# Reading a nanobody interface with a DUF1871 protein

The target is a DUF1871 domain-containing protein from Bacillales, and the sequence here may be just one domain of it. The site the nanobody faces is mostly helical, with a few loop residues.

Target sequence: MVNKFLKDNYKKTFTIVEEIINQWDPLDLLAIDCPCDEYEFEIRQVAAAALRIDNAEELVREITEILYKAFDEDFKKSKDCLEIANKITNRLIS

Starting nanobody: EVQLVESGGGLVQPGGSLTLSCAASGFSIRRNIMAWYRQAPGKKRELVAGINAGGGTGYDDSVKGRFTISRDNAKNSVYLQMNSLRAEDTAVYYCARILFDPYGNISSVWGQGTLVTVSS

Backbone model:
Amino acid sequence: MVNKFLKDNYKKTFTIVEEIINQWDPLDLLAIDCPCDEYEFEIRQVAAAALRIDNAEELVREITEILYKAFDEDFKKSKDCLEIANKITNRLIS
Amino acid sequence: EVQLVESGGGLVQPGGSLTLSCAASGFSIRRNIMAWYRQAPGKKRELVAGINAGGGTGYDDSVKGRFTISRDNAKNSVYLQMNSLRAEDTAVYYCARILFDPYGNISSVWGQGTLVTVSS
Repeated sequence: MVNKFLKDNYKKTFTIVEEIINQWDPLDLLAIDCPCDEYEFEIRQVAAAALRIDNAEELVREITEILYKAFDEDFKKSKDCLEIANKITNRLIS
Repeated sequence: EVQLVESGGGLVQPGGSLTLSCAASGFSIRRNIMAWYRQAPGKKRELVAGINAGGGTGYDDSVKGRFTISRDNAKNSVYLQMNSLRAEDTAVYYCARILFDPYGNISSVWGQGTLVTVSS
């Protein structure tokens, strides 16, 4: 019962991050009909980080690094990461 | 250095009450899911209660209605109010910081624990 509480909290966080990341579509992959799970591992990493990190600047840095590790120089929207971190944070505390 | 320090344990009679405290240092609890676990002699450690960043809570059925988890982010502390204590509540109680890997596996960081003994 209470273990379900913990797992449900991770799943809710994953869903929030999934919605935000997929809508953002930082590599324009969903816009060209790539699979809807194209960002899944990055979403998982960001969800785990959002549940750990309290500092906005650190979360921005972590999101940026996650996307650069996955997509290297193809990731060109690092300037958006502050807005993305804020959207995630606002959804988690509401 | 991340530390969780539990306090407030002791000897109490059945039907009594205790408040456990958990002081966190080295990190802010504000974003974390925090939890209380307990381990009775010869038994596996079990999750008792959890609280998320938004104040949502979950409880094991054996303690629901009797125990209340709370958090005070300004004091970086978590509490467990235990009422209507029973002999089966006798255990070492651990405060925990709940973390997740990218696959959703739970890992916990917890302190040294505080002993609660419920006995006549």

Residues are numbered sequentially along each chain, not by an antibody scheme. Nothing here is measured: every structure and outcome is a computational prediction.

In the starting model, the binder's CDR1 loop lies against target Leu51, Ile53, Asp54 and Thr89, and CDR2 meets target Phe5 and Asn9. CDR3 spans a surface that includes target Leu6, Tyr10, Phe41 and Arg44. Each round edits the binder and compares the result with the parent, meaning the best design so far.

## CDR2 and CDR3 on the target's N-terminal helix

Round 1. What happens when p.Asn52Ile in CDR2 is combined with p.Phe100Leu in CDR3?

Prediction: The modelled interface deteriorates sharply, and the parent stays. In the parent, binder Asn52 rests against target Phe5 and hydrogen-bonds to target Asn9, while binder Phe100 sits among target Leu6, Tyr10 and Leu51. An isoleucine side chain cannot make that bond, and leucine offers less surface than an aromatic ring. Either loss could matter, but the variant cannot be placed reliably and the two effects cannot be separated.

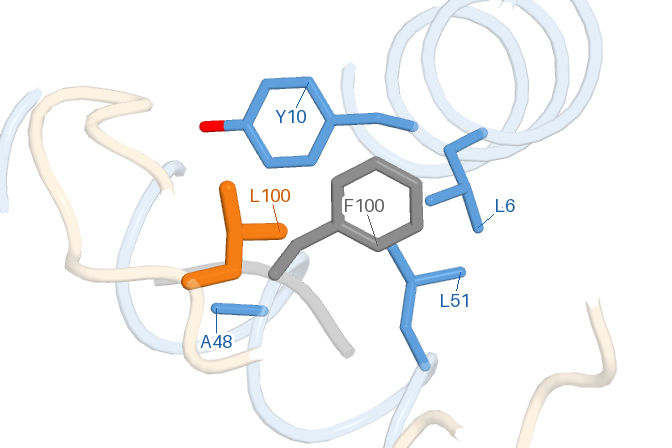
The p.Phe100Leu edit, with the old side chain in gray, the new one in orange, and target Leu6, Tyr10, Ala48 and Leu51 in blue. The close-ups each come from a single predicted structure, whose polar contacts are dashed; only those that persist from model to model count as bonds in the text.

Round 2. How does CDR3 respond to p.Ile98Asn together with p.Ile106Lys?

Prediction: There is a large deterioration in the modelled interface, so neither edit is kept. Both of the parent's isoleucines touch target Leu6, and binder Ile106 also meets target Lys7. The variant has no dependable pose. Plausibly, polar side chains cover the leucine poorly, and the new lysine may be repelled by the target's.

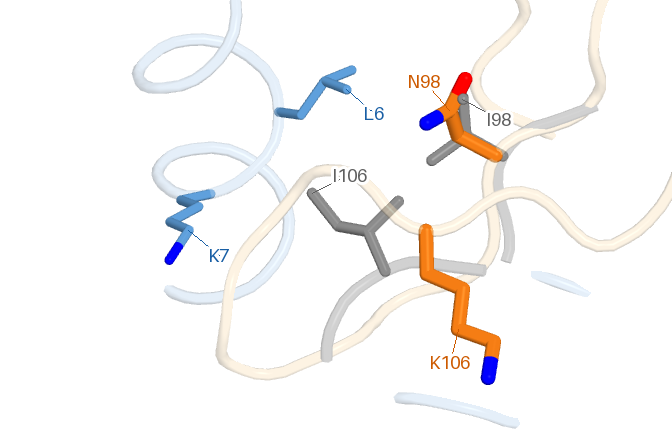
The p.Ile98Asn and p.Ile106Lys edits, overlaid on the parent's pose, with target Leu6 and Lys7.

## CDR2 around target Phe5

Round 3. What does removing a methyl group with p.Thr57Ser do?

Prediction: The modelled interface is essentially unchanged, and the parent stands. Either side chain only grazes target Phe5, so the methyl group seems to contribute little. Elsewhere, target Asp54 gains a hydrogen bond from the backbone of binder Ser28 and loses contact with binder Arg30.

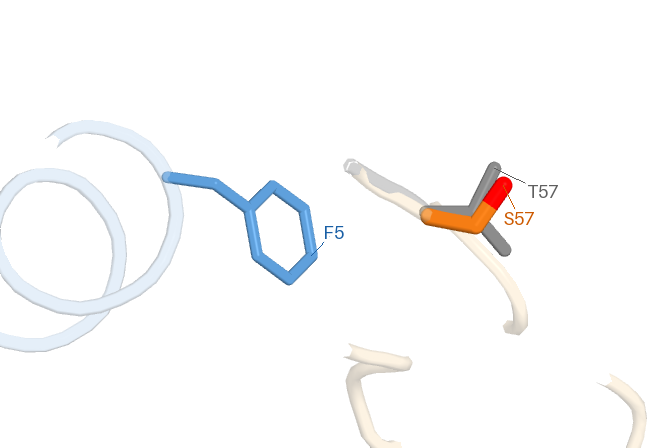
The p.Thr57Ser edit beside target Phe5.

Round 4. What about two larger side chains, p.Thr57Trp and p.Gly58Met?

Prediction: The modelled interface holds about level, and the pair is not carried forward. Even tryptophan at binder position 57 scarcely reaches target Phe5, although binder Met58 settles against that ring. Binder Arg97 gains a hydrogen bond to the backbone of target Arg52, while binder Leu47 parts from target Val2 and Leu6, and binder Pro102 from target Phe41. The gains and losses may cancel.

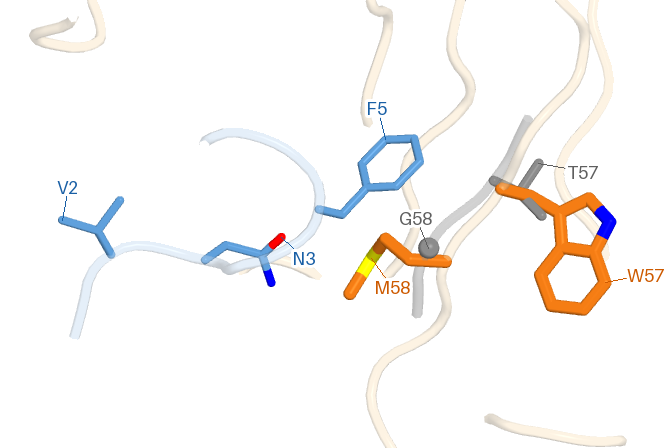
The p.Thr57Trp and p.Gly58Met edits with target Val2, Asn3 and Phe5.

Round 5. What follows when p.Gly50Asn adds an amide side chain at the start of CDR2?

Prediction: The modelled interface deteriorates, and glycine stays. Binder Gly50 only brushes target Val2 and Phe5, whereas asparagine presses against target Phe5 and Leu6. Binder Leu47 loses target Asn3, and binder Pro102 loses target Phe41. A polar group wedged against hydrophobic residues may cost more than the extra contact returns.

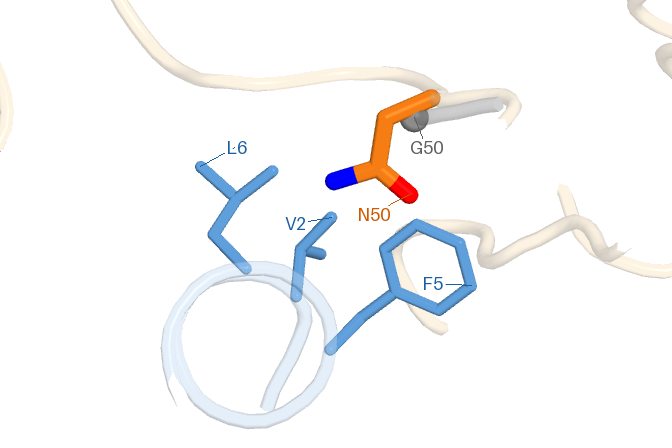
The p.Gly50Asn edit with target Val2, Phe5 and Leu6.

Round 6. How does p.Gly56Ser, further along the loop, compare with the parent?

Prediction: Little changes in the modelled interface, and the parent is retained. Serine, like glycine, makes only glancing contact with target Phe5. Binder Pro102 again leaves target Phe41, which suggests that this contact is dispensable.

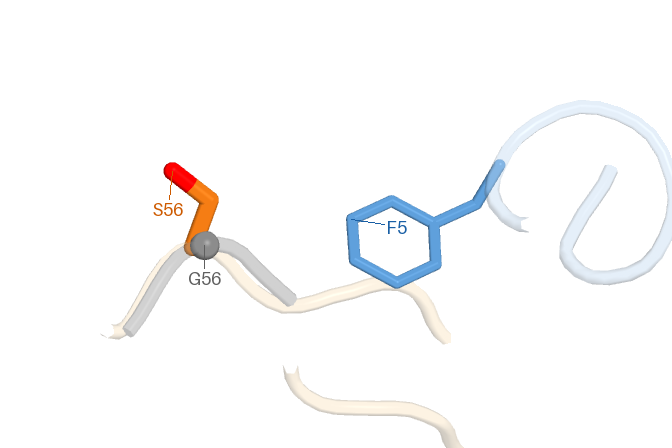
The p.Gly56Ser edit near target Phe5.

Round 7. What does an aromatic ring bring in p.Gly50Tyr?

Prediction: The modelled interface deteriorates severely, and the edit is dropped. The parent's glycine lies just within reach of target Val2 and Phe5, but the variant gives no trustworthy pose from which to read contacts. With asparagine also unfavorable, the simplest inference is that binder position 50 has little room for a side chain.

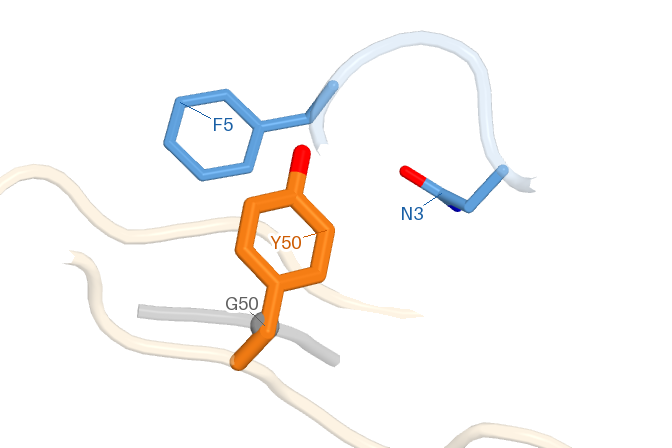
The p.Gly50Tyr edit with target Asn3 and Phe5.

## Across the CDR2 and CDR3 surfaces

Round 8. What comes of pairing p.Gly54Ala in CDR2 with p.Ile106Thr in CDR3?

Prediction: The modelled interface improves, and this variant becomes the parent. Binder Gly54 has no steady partner, whereas alanine lightly touches target Leu92, Ile93 and Ser94. Binder Thr106 keeps the isoleucine's contact with target Leu6 but gives up target Lys7.

Elsewhere, binder Asn32 and Arg97 gain hydrogen bonds to the backbone of target Arg52, and the backbone of binder Ser28 gains one to target Asp54. Binder Arg30 loses target Asp54, and binder Pro102 loses target Phe41. Alanine may steady its loop, or threonine may let the binder settle differently, but neither edit can be credited alone.

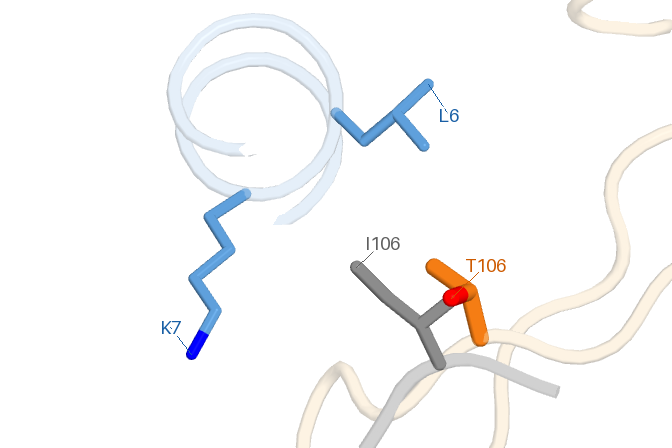
The p.Ile106Thr edit with target Leu6 and Lys7.

Round 9. What is the effect of p.Gly104Tyr in CDR3?

Prediction: The modelled interface deteriorates, so the parent keeps its glycine. The new ring lies against target Tyr10, which glycine hardly reaches, but binder Thr106 comes away from target Leu6. The bulk, or the loss of glycine's backbone freedom, may reshape the loop.

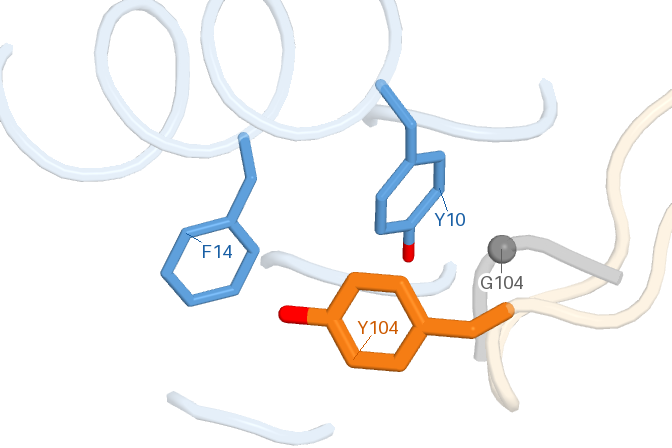
The p.Gly104Tyr edit with target Tyr10 and Phe14.

Round 10. What happens in CDR2 when p.Thr57Val swaps a hydroxyl for a methyl group?

Prediction: The modelled interface stays much as it is, and threonine remains. Both residues merely skim target Phe5, so polarity here appears to matter little.

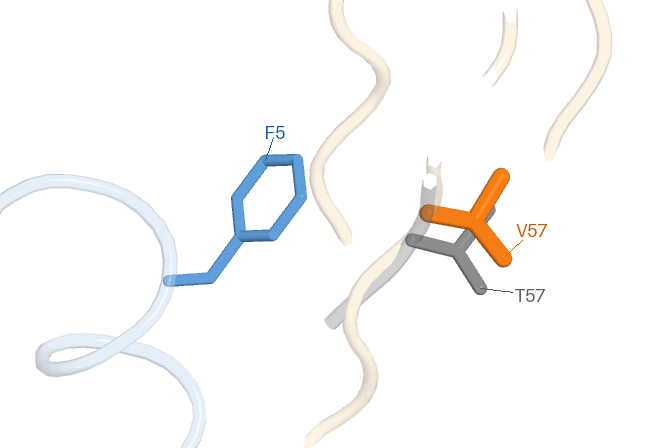
The p.Thr57Val edit beside target Phe5.

Round 11. How does exchanging one polar CDR2 residue for another, p.Asn52Thr, turn out?

Prediction: The result is a poorer modelled interface, and the edit is set aside. Threonine still contacts target Phe5 and Asn9, but the hydrogen bond to Asn9 disappears, as does the one from binder Asn32 to the backbone of target Arg52. The hydroxyl probably lacks the reach and geometry of the amide.

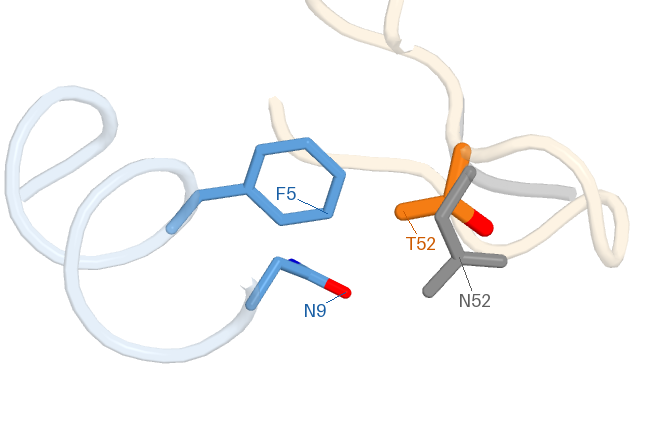
The p.Asn52Thr edit with target Phe5 and Asn9.

## CDR1 beside target Asp54 and Thr89

Round 12. What does p.Arg31Met do in CDR1?

Prediction: The modelled interface improves greatly, and the edit joins the parent. Binder Arg31 contacts target Asp54 and Thr89. Methionine keeps both and adds target Ile53, Leu92 and Ile93, a hydrophobic patch that probably suits a flexible, uncharged side chain better than a charged one.

Next door, binder Arg30 now forms a salt bridge with target Asp54, so that acid has a positive partner. Hydrogen bonds from binder Ser28 to target Asp54 and from binder Asn32 to target Arg52 are lost, apparently at a smaller cost than the gain.

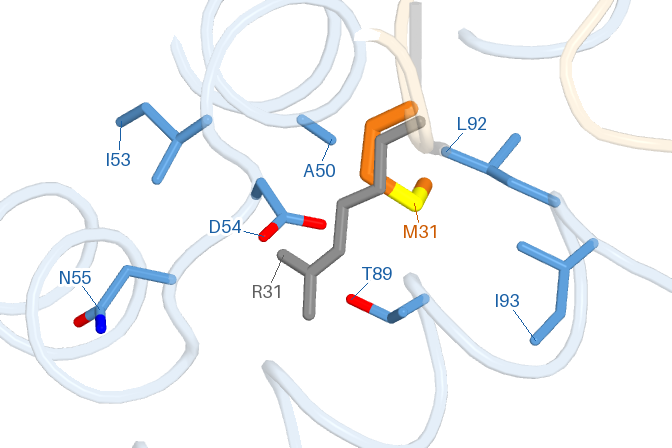
The p.Arg31Met edit with target residues including Ile53, Asp54, Thr89, Leu92 and Ile93.

## The loops facing target Phe5, Leu6 and Asn9

Round 13. What happens when p.Asn52Tyr puts a longer hydrogen-bonding side chain in CDR2?

Prediction: The modelled interface deteriorates steeply, and asparagine stays. Tyrosine still touches target Phe5 and Asn9, but it hydrogen-bonds to target Thr13 instead of Asn9. Binder Asn32 loses its bond to the backbone of target Leu51, binder Ile33 leaves target Asn9, and binder Leu47 leaves target Asn3.

A new bond from binder Ser28 to target Asp54 and a contact between binder Asn32 and target Arg52 do not compensate. As with threonine, the missing bond to target Asn9 is a likely cause, and the ring's bulk may add to the cost.

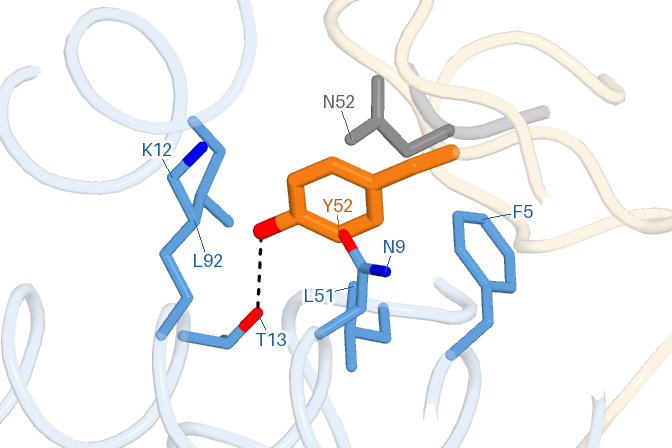
The p.Asn52Tyr edit with target residues including Phe5, Asn9 and Thr13.

Round 14. What results from enlarging two residues, with p.Ala54Ile in CDR2 and p.Thr106Trp in CDR3?

Prediction: The modelled interface is about as good as before, and the parent is unchanged. In this parent, binder Ala54 already rests on target Ile93, and isoleucine does the same. Binder Trp106 extends beyond target Leu6 to Asn3 and Lys7. However, binder Asn32 loses its bond to target Leu51 and binder Leu47 loses target Asn3, which may offset the added surface.

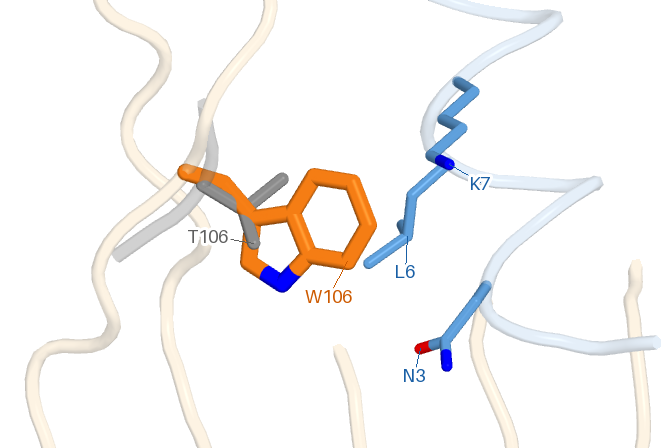
The p.Thr106Trp edit with target Asn3, Leu6 and Lys7.

Round 15. How does p.Gly58Asn in CDR2 fare?

Prediction: The modelled interface shows no real change, and glycine is retained. Asparagine turns a faint touch on target Phe5 into fuller contact, as methionine does in round 4. The contacts do not explain why this brings no benefit.

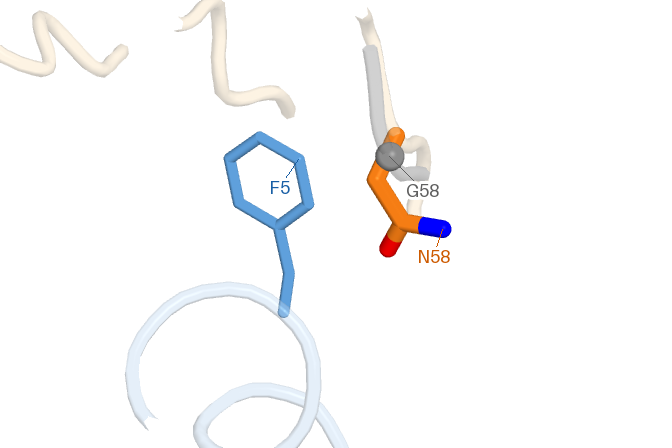
The p.Gly58Asn edit beside target Phe5.

Round 16. What does a negative charge do in CDR2, through p.Gly56Asp?

Prediction: The modelled interface holds steady, and the edit is not adopted. Aspartate keeps glycine's marginal contact with target Phe5 and just reaches target Lys12. No salt bridge appears, so the opposite charges may be too loosely paired to help.

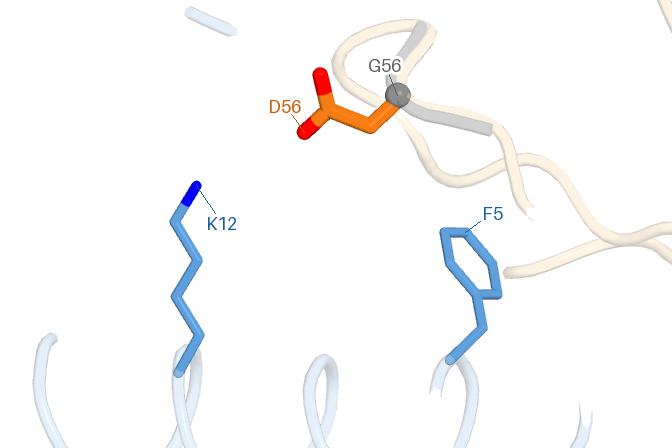
The p.Gly56Asp edit with target Phe5 and Lys12.

Round 17. How does p.Thr57Val behave now that the parent carries Met31?

Prediction: Once more the modelled interface hardly moves, and the parent stays. Valine, like threonine, sits at the fringe of target Phe5, in keeping with every other residue tried at this position.

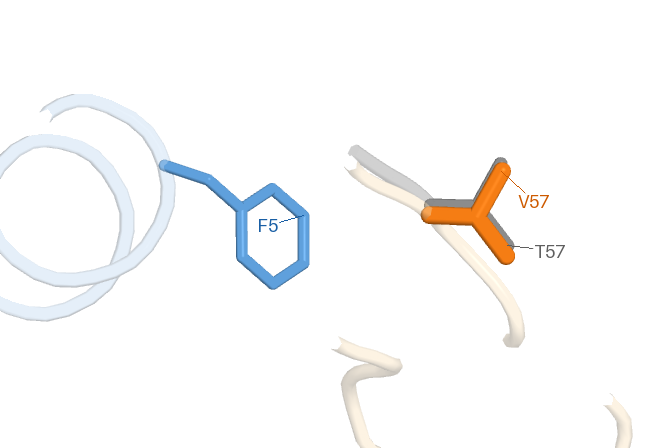
The p.Thr57Val edit with target Phe5.

Round 18. What follows from shortening a CDR3 side chain with p.Ile98Val?

Prediction: The modelled interface is comparable to the parent's, and isoleucine remains. Valine preserves the contact with target Leu6, suggesting that a slightly smaller branched hydrophobic residue does the same job.

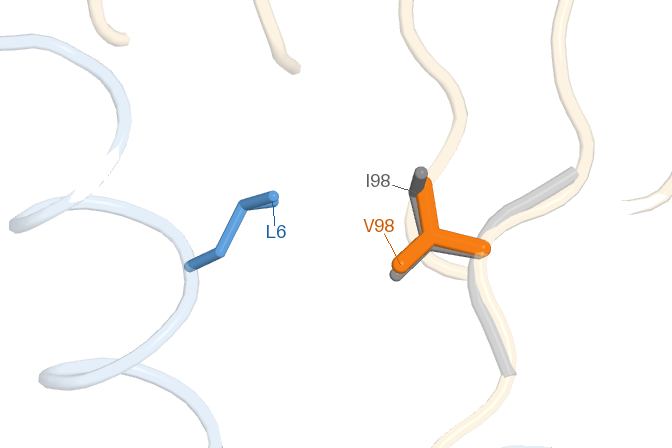
The p.Ile98Val edit beside target Leu6.

## The interface as a whole

The best design overall is the one from round 12, carrying p.Arg31Met, p.Gly54Ala and p.Ile106Thr. Its modelled interface is far better than that of the starting design and is predicted with confidence.

Final nanobody: EVQLVESGGGLVQPGGSLTLSCAASGFSIRMNIMAWYRQAPGKKRELVAGINAAGGTGYDDSVKGRFTISRDNAKNSVYLQMNSLRAEDTAVYYCARILFDPYGNTSSVWGQGTLVTVSS

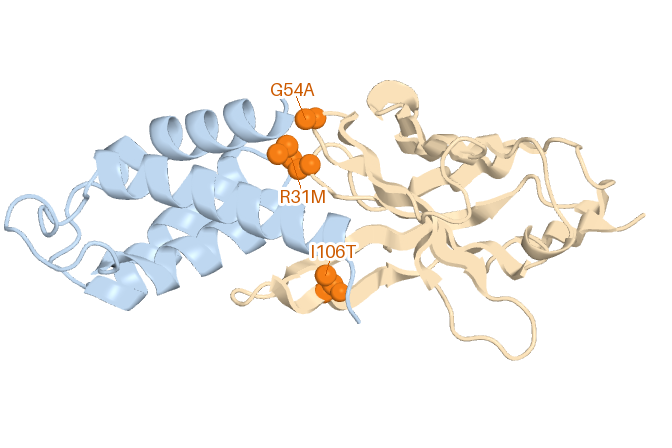
The whole final complex, with the target in pale blue, the binder in pale orange and the side chains that differ from the start as orange spheres.

In CDR1, the predictions favor a flexible hydrophobic side chain, methionine, at binder position 31, facing target Ile53, Leu92 and Ile93, with binder Arg30 pairing with target Asp54. In CDR2, they favor Asn52, whose amide bonds to target Asn9, and glycine at binder position 50. Binder Ala54 and Thr106 are favored as a pair, although isoleucine and tryptophan together do about as well there.

In CDR3, the favored design covers target Leu6 with binder Phe100, Thr106 and a branched hydrophobic residue at position 98, and it keeps Gly104. Binder Leu99, Pro102 and Tyr103 also make contacts, including backbone hydrogen bonds from the proline to target Tyr10 and Arg44, but no round tests them.

The predictions argue against adding bulk at binder positions 50 and 104, replacing binder Asn52, or introducing asparagine and lysine together beside target Leu6. Binder positions 56 to 58 accept varied side chains with no predicted gain. On this target, extra contact alone is not enough: the clearest predicted benefit comes from matching a hydrophobic patch while keeping the bond to target Asn9.